# Design review: a minibinder for a bacterial methylated-DNA–protein-cysteine methyltransferase

Target, bacterial methylated-DNA–protein-cysteine methyltransferase: MHARRRVSSPVGDWVLEGSDDGLHRVYLPREAPPVSHIDALPCALLDLAAVEFEEYFSGRRRSWTFPALPLTGTVFQRRVWTHLSAIPFGTTMTYGQVAARLGSPGAARAVGGANGANPLPVVVPCHRVVATSSLGGYSGGLDVKTFLLALEGART

Starting binder: MRLLERAIRLLIEIMERRADPIESIIKRASRRVLKLLLKMAEEFEGDEEDEEIFFNFYAGRVMVYYLGEEEGKEIIERVWKLVKEEAEEQ

This is the structural model for those sequences.
Amino acid sequence: MHARRRVSSPVGDWVLEGSDDGLHRVYLPREAPPVSHIDALPCALLDLAAVEFEEYFSGRRRSWTFPALPLTGTVFQRRVWTHLSAIPFGTTMTYGQVAARLGSPGAARAVGGANGANPLPVVVPCHRVVATSSLGGYSGGLDVKTFLLALEGART
Amino acid sequence: MRLLERAIRLLIEIMERRADPIESIIKRASRRVLKLLLKMAEEFEGDEEDEEIFFNFYAGRVMVYYLGEEEGKEIIERVWKLVKEEAEEQ
């Protein structure tokens, strides 16, 4: 049974979705669904995740201690998301650099597609992937991406 | 069998052999997630570096959640080292 938690930030409210097995979806403020009373049922794991997100948004946390994994995604998408998880807090990589790390240096556009399809933004740090001379895109809007990178002290 | 699959199987064995007086909600959930990760590992496409990243970030967080940061991180590091050493001996 899935539950939801709302978490506030300077760029709006986020929604976390998951169960006792882990966090499975993060909704960006622009995409966040309502959280009804049924959605707010007891879930200790999501309570922990919500606390850790609050700590992250306040600059007090850099890493996560709860299980978070996508329930969906192609083999390629999951491989991309795995590599994104290794990008350190406060750093960035280009789409081309990620493609090169995957052994597919010509696949920067495909990496961008997988990056945008990430069901677990923030925890799987798709915001740390940028274009060579710009921020690139972001499904939740560039204001959110800018906020996350600034929070982490990342140079763009 | 790839290192990732061997490592996750060993984590499951370690969990199943622990003598817990009362099986917790957290332990039951962690078992389910490790079994799911094993299925994901069977279809995972990547080299050893990719597998180590997968193990550290997905299985590692399960063990940190189950056992706490110190013990969880220690077990993850030890298990990965052990399966690598066994593979090098073959």
């Amino acid at each position: 049974m899935h539950a939801r938690r709302r978490v506030s930030s300077p760029v709006g409210d986020w929604v976390l979705e998951g169960s006792d097995d882990g966090l499975h979806r993060v909704y960006l403020p622009r995409e966040a669904p309502p959280v009804s009373h049924i959605d707010a049922l007891p879930c200790a794991l999501l309570d922990l995740a919500a606390v850790e997100f609050e700590e992250y948004f306040s600059g007090r946390r850099r890493s996560w201690t709860f299980p978070a994994l996508p329930l969906t995604g192609t083999v390629f998408q999951r491989r991309v998301w795995t590599h994104l998880s290794a990008i350190p807090f406060g750093t960035t990589m280009t789409y081309g650099q990620v493609a090169a790390r995957l052994g597919s240096p010509g696949a920067a556009r495909a990496v961008g597609g997988a990056n945008g399809a990430n069901p677990l933004p923030v925890v799987v740090p798709c915001h740390r992937v940028v274009a060579t001379s710009s921020l690139g895109g972001y499904s939740g809007g560039l204001d959110v991406k800018t906020f996350l990178l600034a929070l982490e002290g990342a140079r763009t | 069998m790839r290192l990732l699959e061997r490592a996750i199987r060993l984590l499951i064995e370690i969990m199943e052999r622990r003598a817990d007086p009362i099986e917790s909600i957290i332990k039951r959930a962690s078992r389910r997630v490790l079994k799911l990760l094993l299925k994901m590992a069977e279809e995972f496409e990547g080299d050893e570096e990719d597998e180590e990243i997968f193990f550290n970030f997905y299985a590692g967080r399960v063990m940190v959640y189950y056992l706490g940061e110190e013990e969880g991180k220690e077990i993850i590091e030890r298990v990965w080292k052990l399966v690598k050493e066994e593979a090098e001996e073959q």

Nothing here is measured: all structures and outcomes are computed predictions.

## Round 1: I53V and Y58L

The I53V/Y58L variant is predicted to bind far less strongly than the starting design. On binder helix 3, I53 rests against target T82 and A86, while Y58 covers target L69 and P70. Valine reaches only T82, and leucine merely grazes target A68 and L69. Both smaller side chains probably leave surface uncovered. The starting design remains the running best.

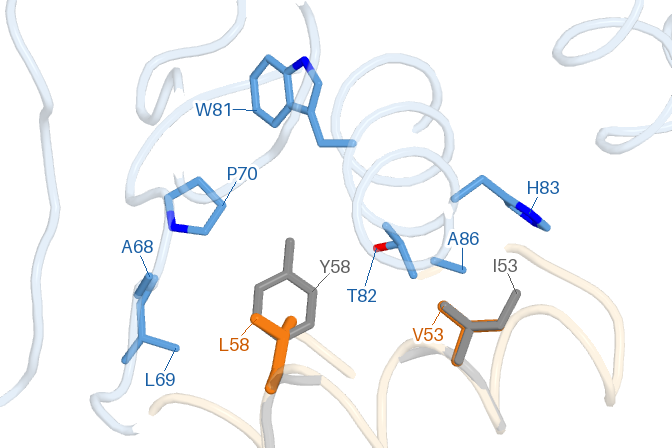
Y58L and I53V near target L69, P70, T82 and A86, with old side chains gray, new ones orange and target residues blue. These views use one predicted model apiece and draw its polar contacts as dashes; the text goes by what most predictions agree on, which may be fewer bonds.

## Round 2: M40Q and Y65M

Once M40Q and Y65M are introduced, the modelled interaction weakens sharply. On helix 2, glutamine replaces a loosely engaged methionine and hydrogen-bonds to the target's P70 backbone. On helix 3, methionine keeps tyrosine's contacts with target L45 and P67 but loses L48 and F66, suggesting that a broad ring fills this hydrophobic patch better.

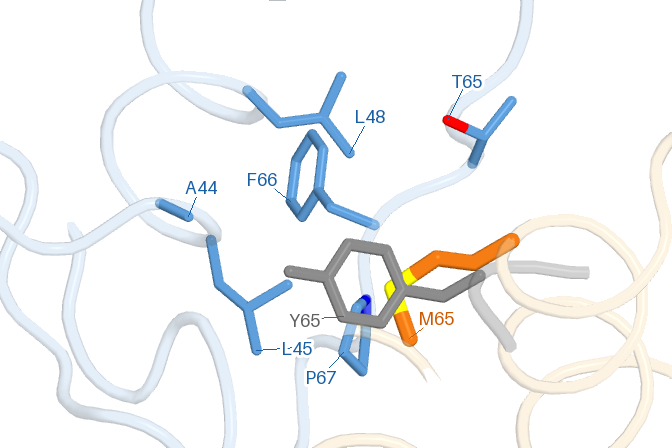
Y65M beside target L45, L48, F66 and P67.

## Round 3: E43S and Y58L

The predicted effect of E43S with Y58L is strongly unfavorable. Binder E43, on helix 2, forms a salt bridge with target R78, which serine reduces to a hydrogen bond. Leucine again gives up the packing against target L69 and P70. Two large losses now involve Y58L, although neither isolates it.

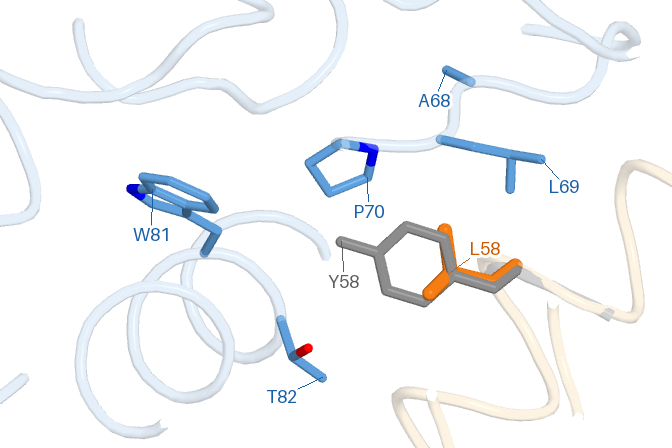
Y58L beside target A68, L69 and P70.

## Round 4: I53L and R61F

Binding-wise, the I53L/R61F variant is predicted to be impaired. Leucine shifts from target T82 and A86 to H83, so equal size does not mean equal fit. Further along helix 3, phenylalanine keeps arginine's contact with target W64 and trades F66 for P67, A68 and V123. Binder E45 also loses a backbone hydrogen bond to target R79, and the added hydrophobic contact apparently fails to compensate.

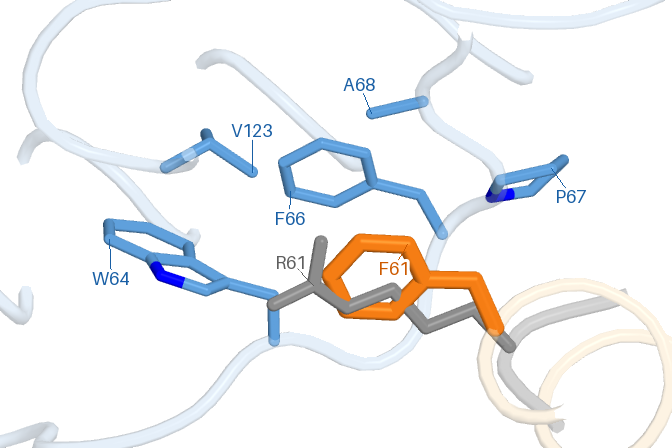
R61F among target W64, F66, P67, A68 and V123.

## Round 5: I53Y and Y58F

The I53Y/Y58F variant is expected to bind much less strongly. Tyrosine at 53 keeps target A86 but exchanges T82 for H83, while phenylalanine at 58 keeps target P70 but exchanges L69 for A68. Either the extra bulk at 53 or the missing hydroxyl at 58 could be responsible.

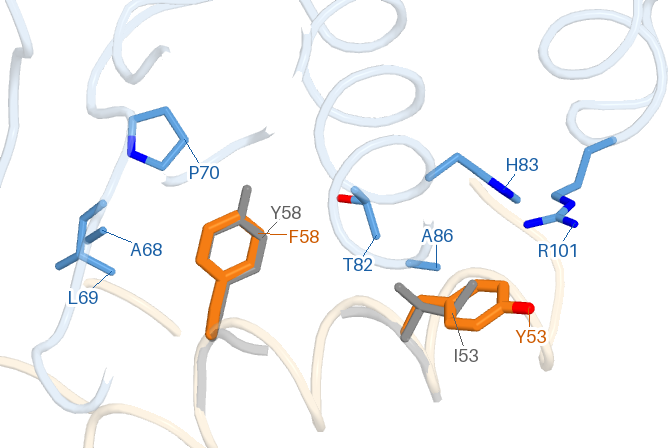
Y58F and I53Y near target A68, L69, P70, T82, H83 and A86.

## Round 6: A29H and D50E

With A29H and D50E in place, the computed interaction strengthens. On helix 2, alanine hardly reaches target D20 and D21, whereas histidine lies against D20 and hydrogen-bonds to D21. On helix 3, glutamate preserves aspartate's salt bridge to target R79 and hydrogen bond to H83, though binder E45 loses its backbone bond to R79. The new contacts are histidine's, but either change may contribute. Both carry forward in the new running best.

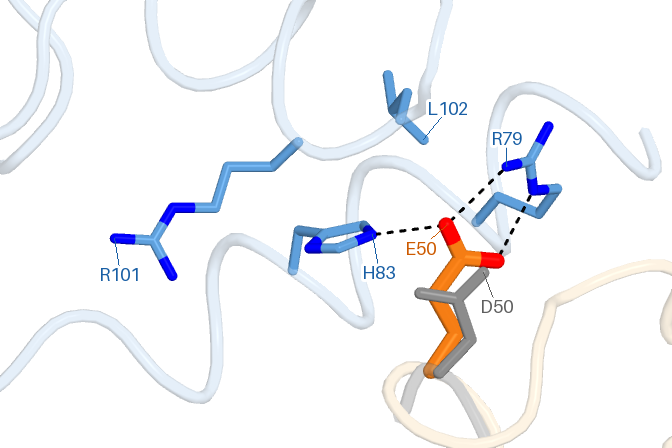
D50E beside target R79, H83 and R101.

## Round 7: L37F and E50F

L37F with E50F has essentially no predicted effect on binding. Position 37, on helix 2, touches target L69 with either side chain. Phenylalanine at 50 gives up the salt bridge and hydrogen bond and lies across target R79, T82 and H83, so packing may offset the lost polar bonds. Neither change is kept.

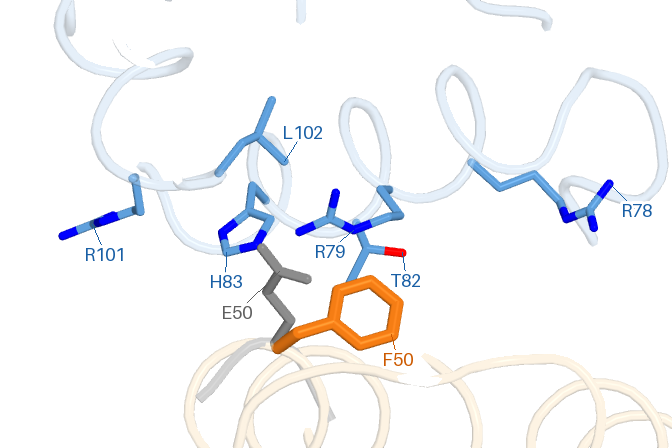
E50F beside target R79, T82 and H83.

## Round 8: V33S and M40I

In modelled binding, the V33S/M40I variant is about unchanged. Binder M40 contacts only target R78 in the running best, and isoleucine adds P70 and L71. Also on helix 2, serine swaps valine's packing against target D21 and L69 for a hydrogen bond to the D21 backbone. A gain and a loss may cancel, and the running best stands.

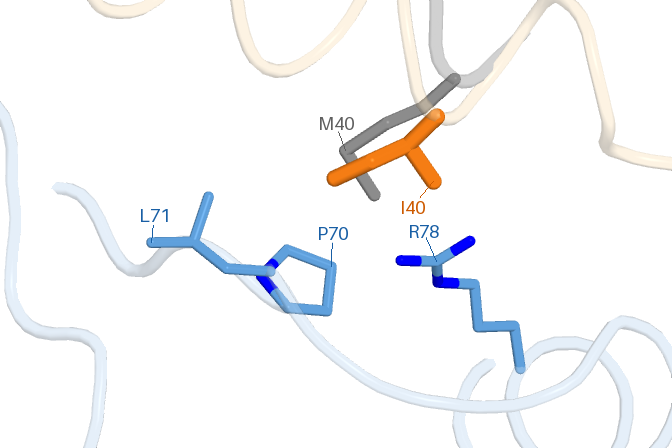
M40I beside target P70, L71 and R78.

## Round 9: I53S and V62W

The I53S/V62W variant is predicted to bind far more weakly. On helix 3, V62 only brushes target P67, while tryptophan lies against P67 and D21 and hydrogen-bonds to the latter's backbone. Small, polar serine, however, nearly loses touch with target T82 and A86. That gap is a plausible cause, though the bulky tryptophan may carry its own cost.

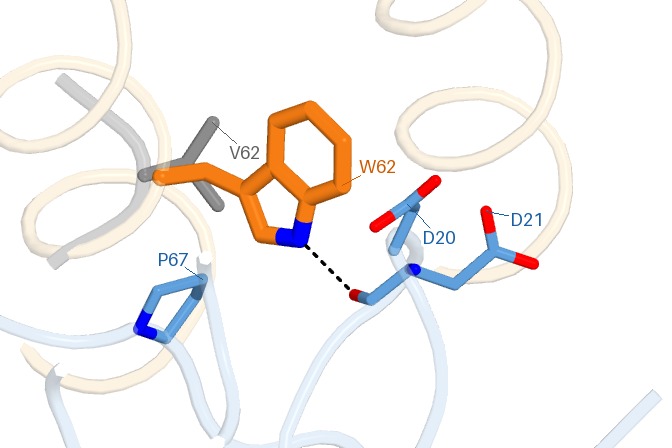
V62W beside target D20, D21 and P67.

## Round 10: M40P and I53A

Once M40P and I53A are introduced, the predicted interaction weakens. Alanine is too short to reproduce isoleucine's fit against target T82 and A86. Proline moves position 40 from target R78 to P70 and, lacking a backbone NH, may distort helix 2. Consistent with that, binder H29 loses its hold on target D20 and D21.

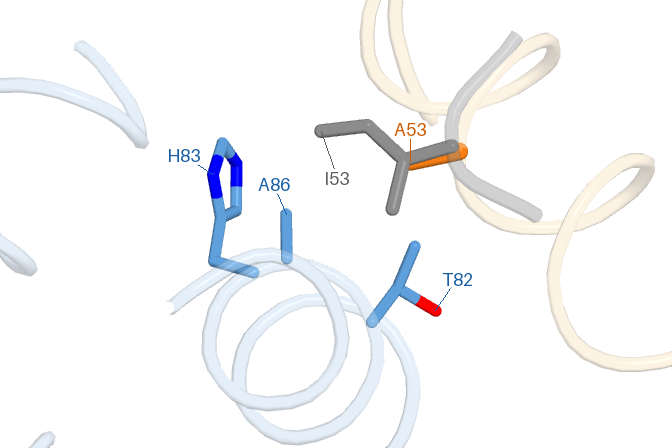
I53A beside target T82, H83 and A86.

## Round 11: V33A and M40I

The computed effect of V33A with M40I is favorable. Isoleucine again extends from target R78 to P70 and L71, while alanine retains only a trace of valine's contact with target D21 and L69. This variant differs from round 8 only at position 33, so alanine outperforms serine here, perhaps because it favors a helix and places no hydroxyl near L69. Both changes join the running best.

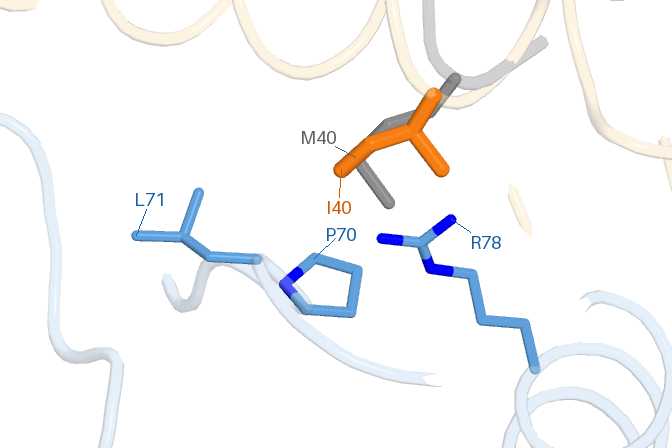
M40I with target P70, L71 and R78.

## Round 12: H29A and K39E

Binding-wise, the H29A/K39E variant is predicted to be about the same. Alanine loses the hydrogen bond to target D21 but still meets D20, and binder A33 settles against target D21 and L69, possibly compensating. Position 39, on helix 2, makes no lasting target contact with either charge. Neither change is adopted.

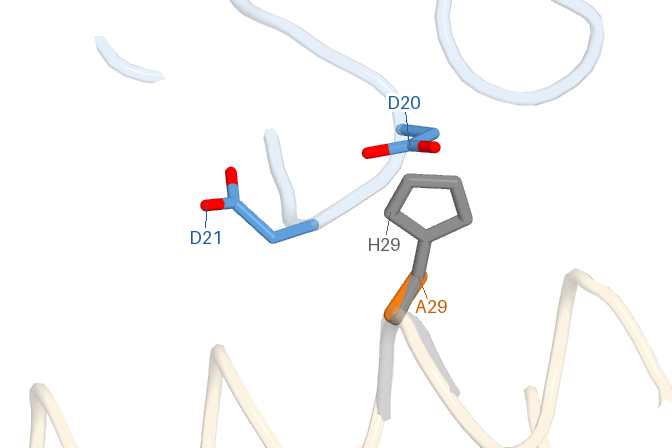
H29A beside target D20 and D21.

## Round 13: K39E and R61L

The K39E/R61L variant is expected to bind far less strongly. In the running best, binder R61 lies against target W64 and F66 and hydrogen-bonds to the W64 backbone, a bond that leucine's side chain cannot make. The variant cannot be placed reliably on the target, so its contacts are unknown. Since K39E appears tolerated in round 12, R61L is the likelier cause.

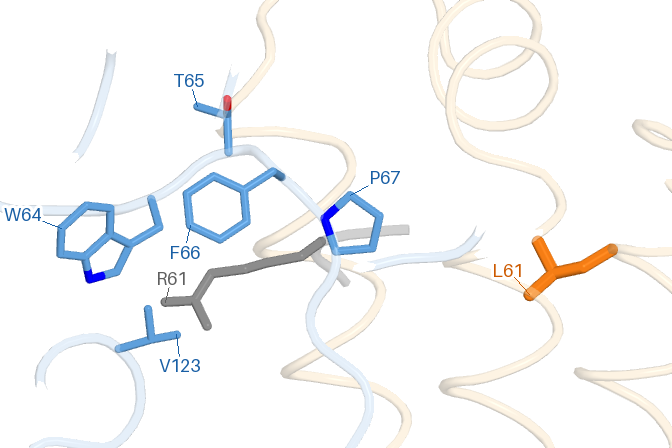
R61L, overlaid on the earlier design's pose, near target W64 and F66.

## Round 14: A33N and R61V

With A33N and R61V introduced, the modelled interaction weakens greatly. Again the binding geometry is too uncertain for contacts to explain the result. Short, branched valine presumably cannot replace arginine at target W64 and F66, but asparagine, replacing an alanine near target D21 and L69, may also hurt.

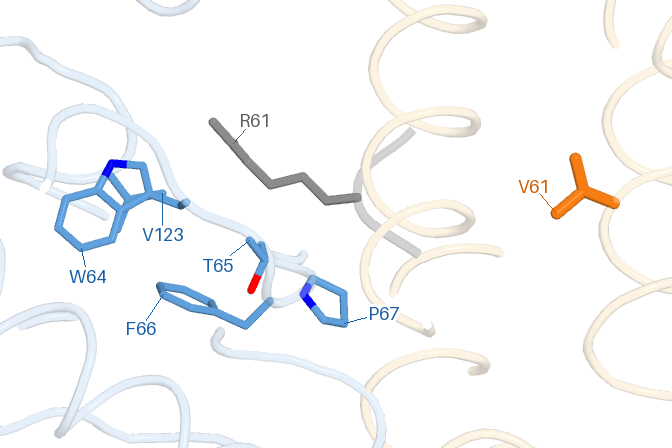
R61V, overlaid on the earlier design's pose, near target W64 and F66.

## Round 15: F44T and F57L

The predicted effect of F44T with F57L is unfavorable. Binder F44, in the loop between helices 2 and 3, covers target R78, R79 and T82, whereas threonine just skims R78. On helix 3, leucine keeps target S85 but loses V123 and V124, probably for lack of the ring's reach. Binder R61 also loses its hydrogen bond to target W64.

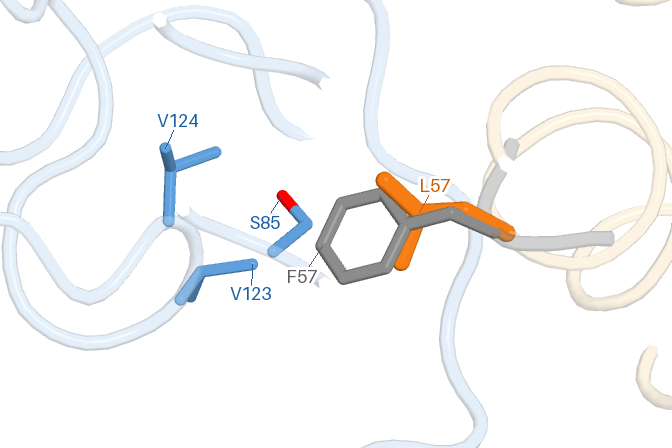
F57L beside target S85, V123 and V124.

## Round 16: H29Y and R61Y

In computed binding, the H29Y/R61Y variant is impaired. Tyrosine at 29 keeps target D20 but drops the hydrogen bond to D21. Tyrosine at 61 still touches target W64 but loses the backbone bond and F66. As in round 4, a ring seems only a partial substitute for arginine.

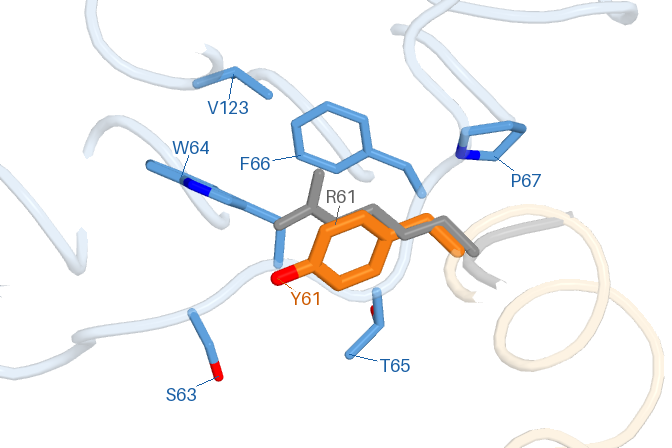
R61Y beside target W64, T65 and F66.

## Round 17: H29A and F44S

The H29A/F44S variant is predicted to bind about as strongly as the running best. Serine abandons target R78, R79 and T82, and alanine touches target D20 and D21 without a hydrogen bond. A new salt bridge from binder R32 to target D20 and closer packing by binder A33 may compensate. This tolerance at 44 points toward F57L as the costlier change in round 15. The running best stands.

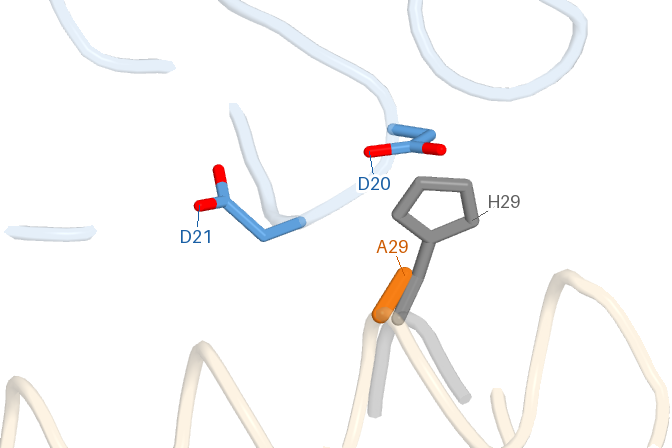
H29A with target D20 and D21.

## The design with A29H, V33A, M40I and D50E

The best design overall comes from round 11 and is predicted to bind more strongly than the start, with a confidently modelled interface.

Final binder: MRLLERAIRLLIEIMERRADPIESIIKRHSRRALKLLLKIAEEFEGDEEEEEIFFNFYAGRVMVYYLGEEEGKEIIERVWKLVKEEAEEQ

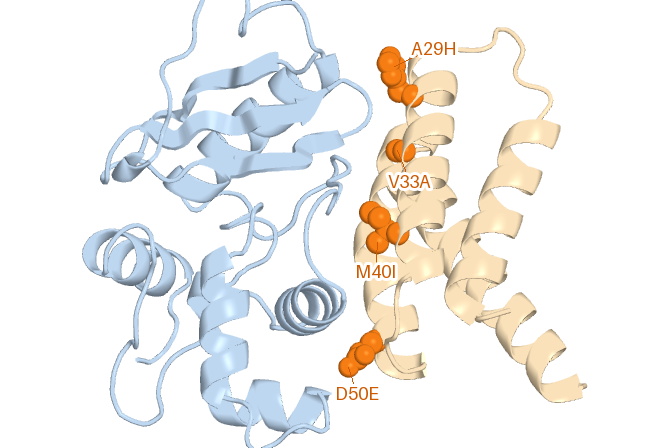
The final complex, with the target pale blue, the binder pale orange and the side chains of A29H, V33A, M40I and D50E as orange spheres.

## What this target wants

The predictions favor a binder anchored by helix 3. They prefer isoleucine at 53 against target T82 and A86, phenylalanine at 57 against target S85, V123 and V124, tyrosine at 58 over target P70, and tyrosine at 65 against target L45, L48 and P67. At 61 they prefer arginine, which both packs and hydrogen-bonds at target W64. Every variant altering one of these positions fares worse, though always alongside a second change.

On helix 2, the favored pair is isoleucine at 40, spanning target P70, L71 and R78, with alanine at 33. Binder H29 and E50 offer polar bonds to target D21, R79 and H83, but they, like binder F44, can be replaced in some combinations without a clear predicted cost.

The predictions argue against resizing or reshaping binder I53, replacing the rings at 57, 58 and 65 with aliphatic side chains, exchanging R61 for a hydrophobic or aromatic residue and, more tentatively, putting proline in helix 2.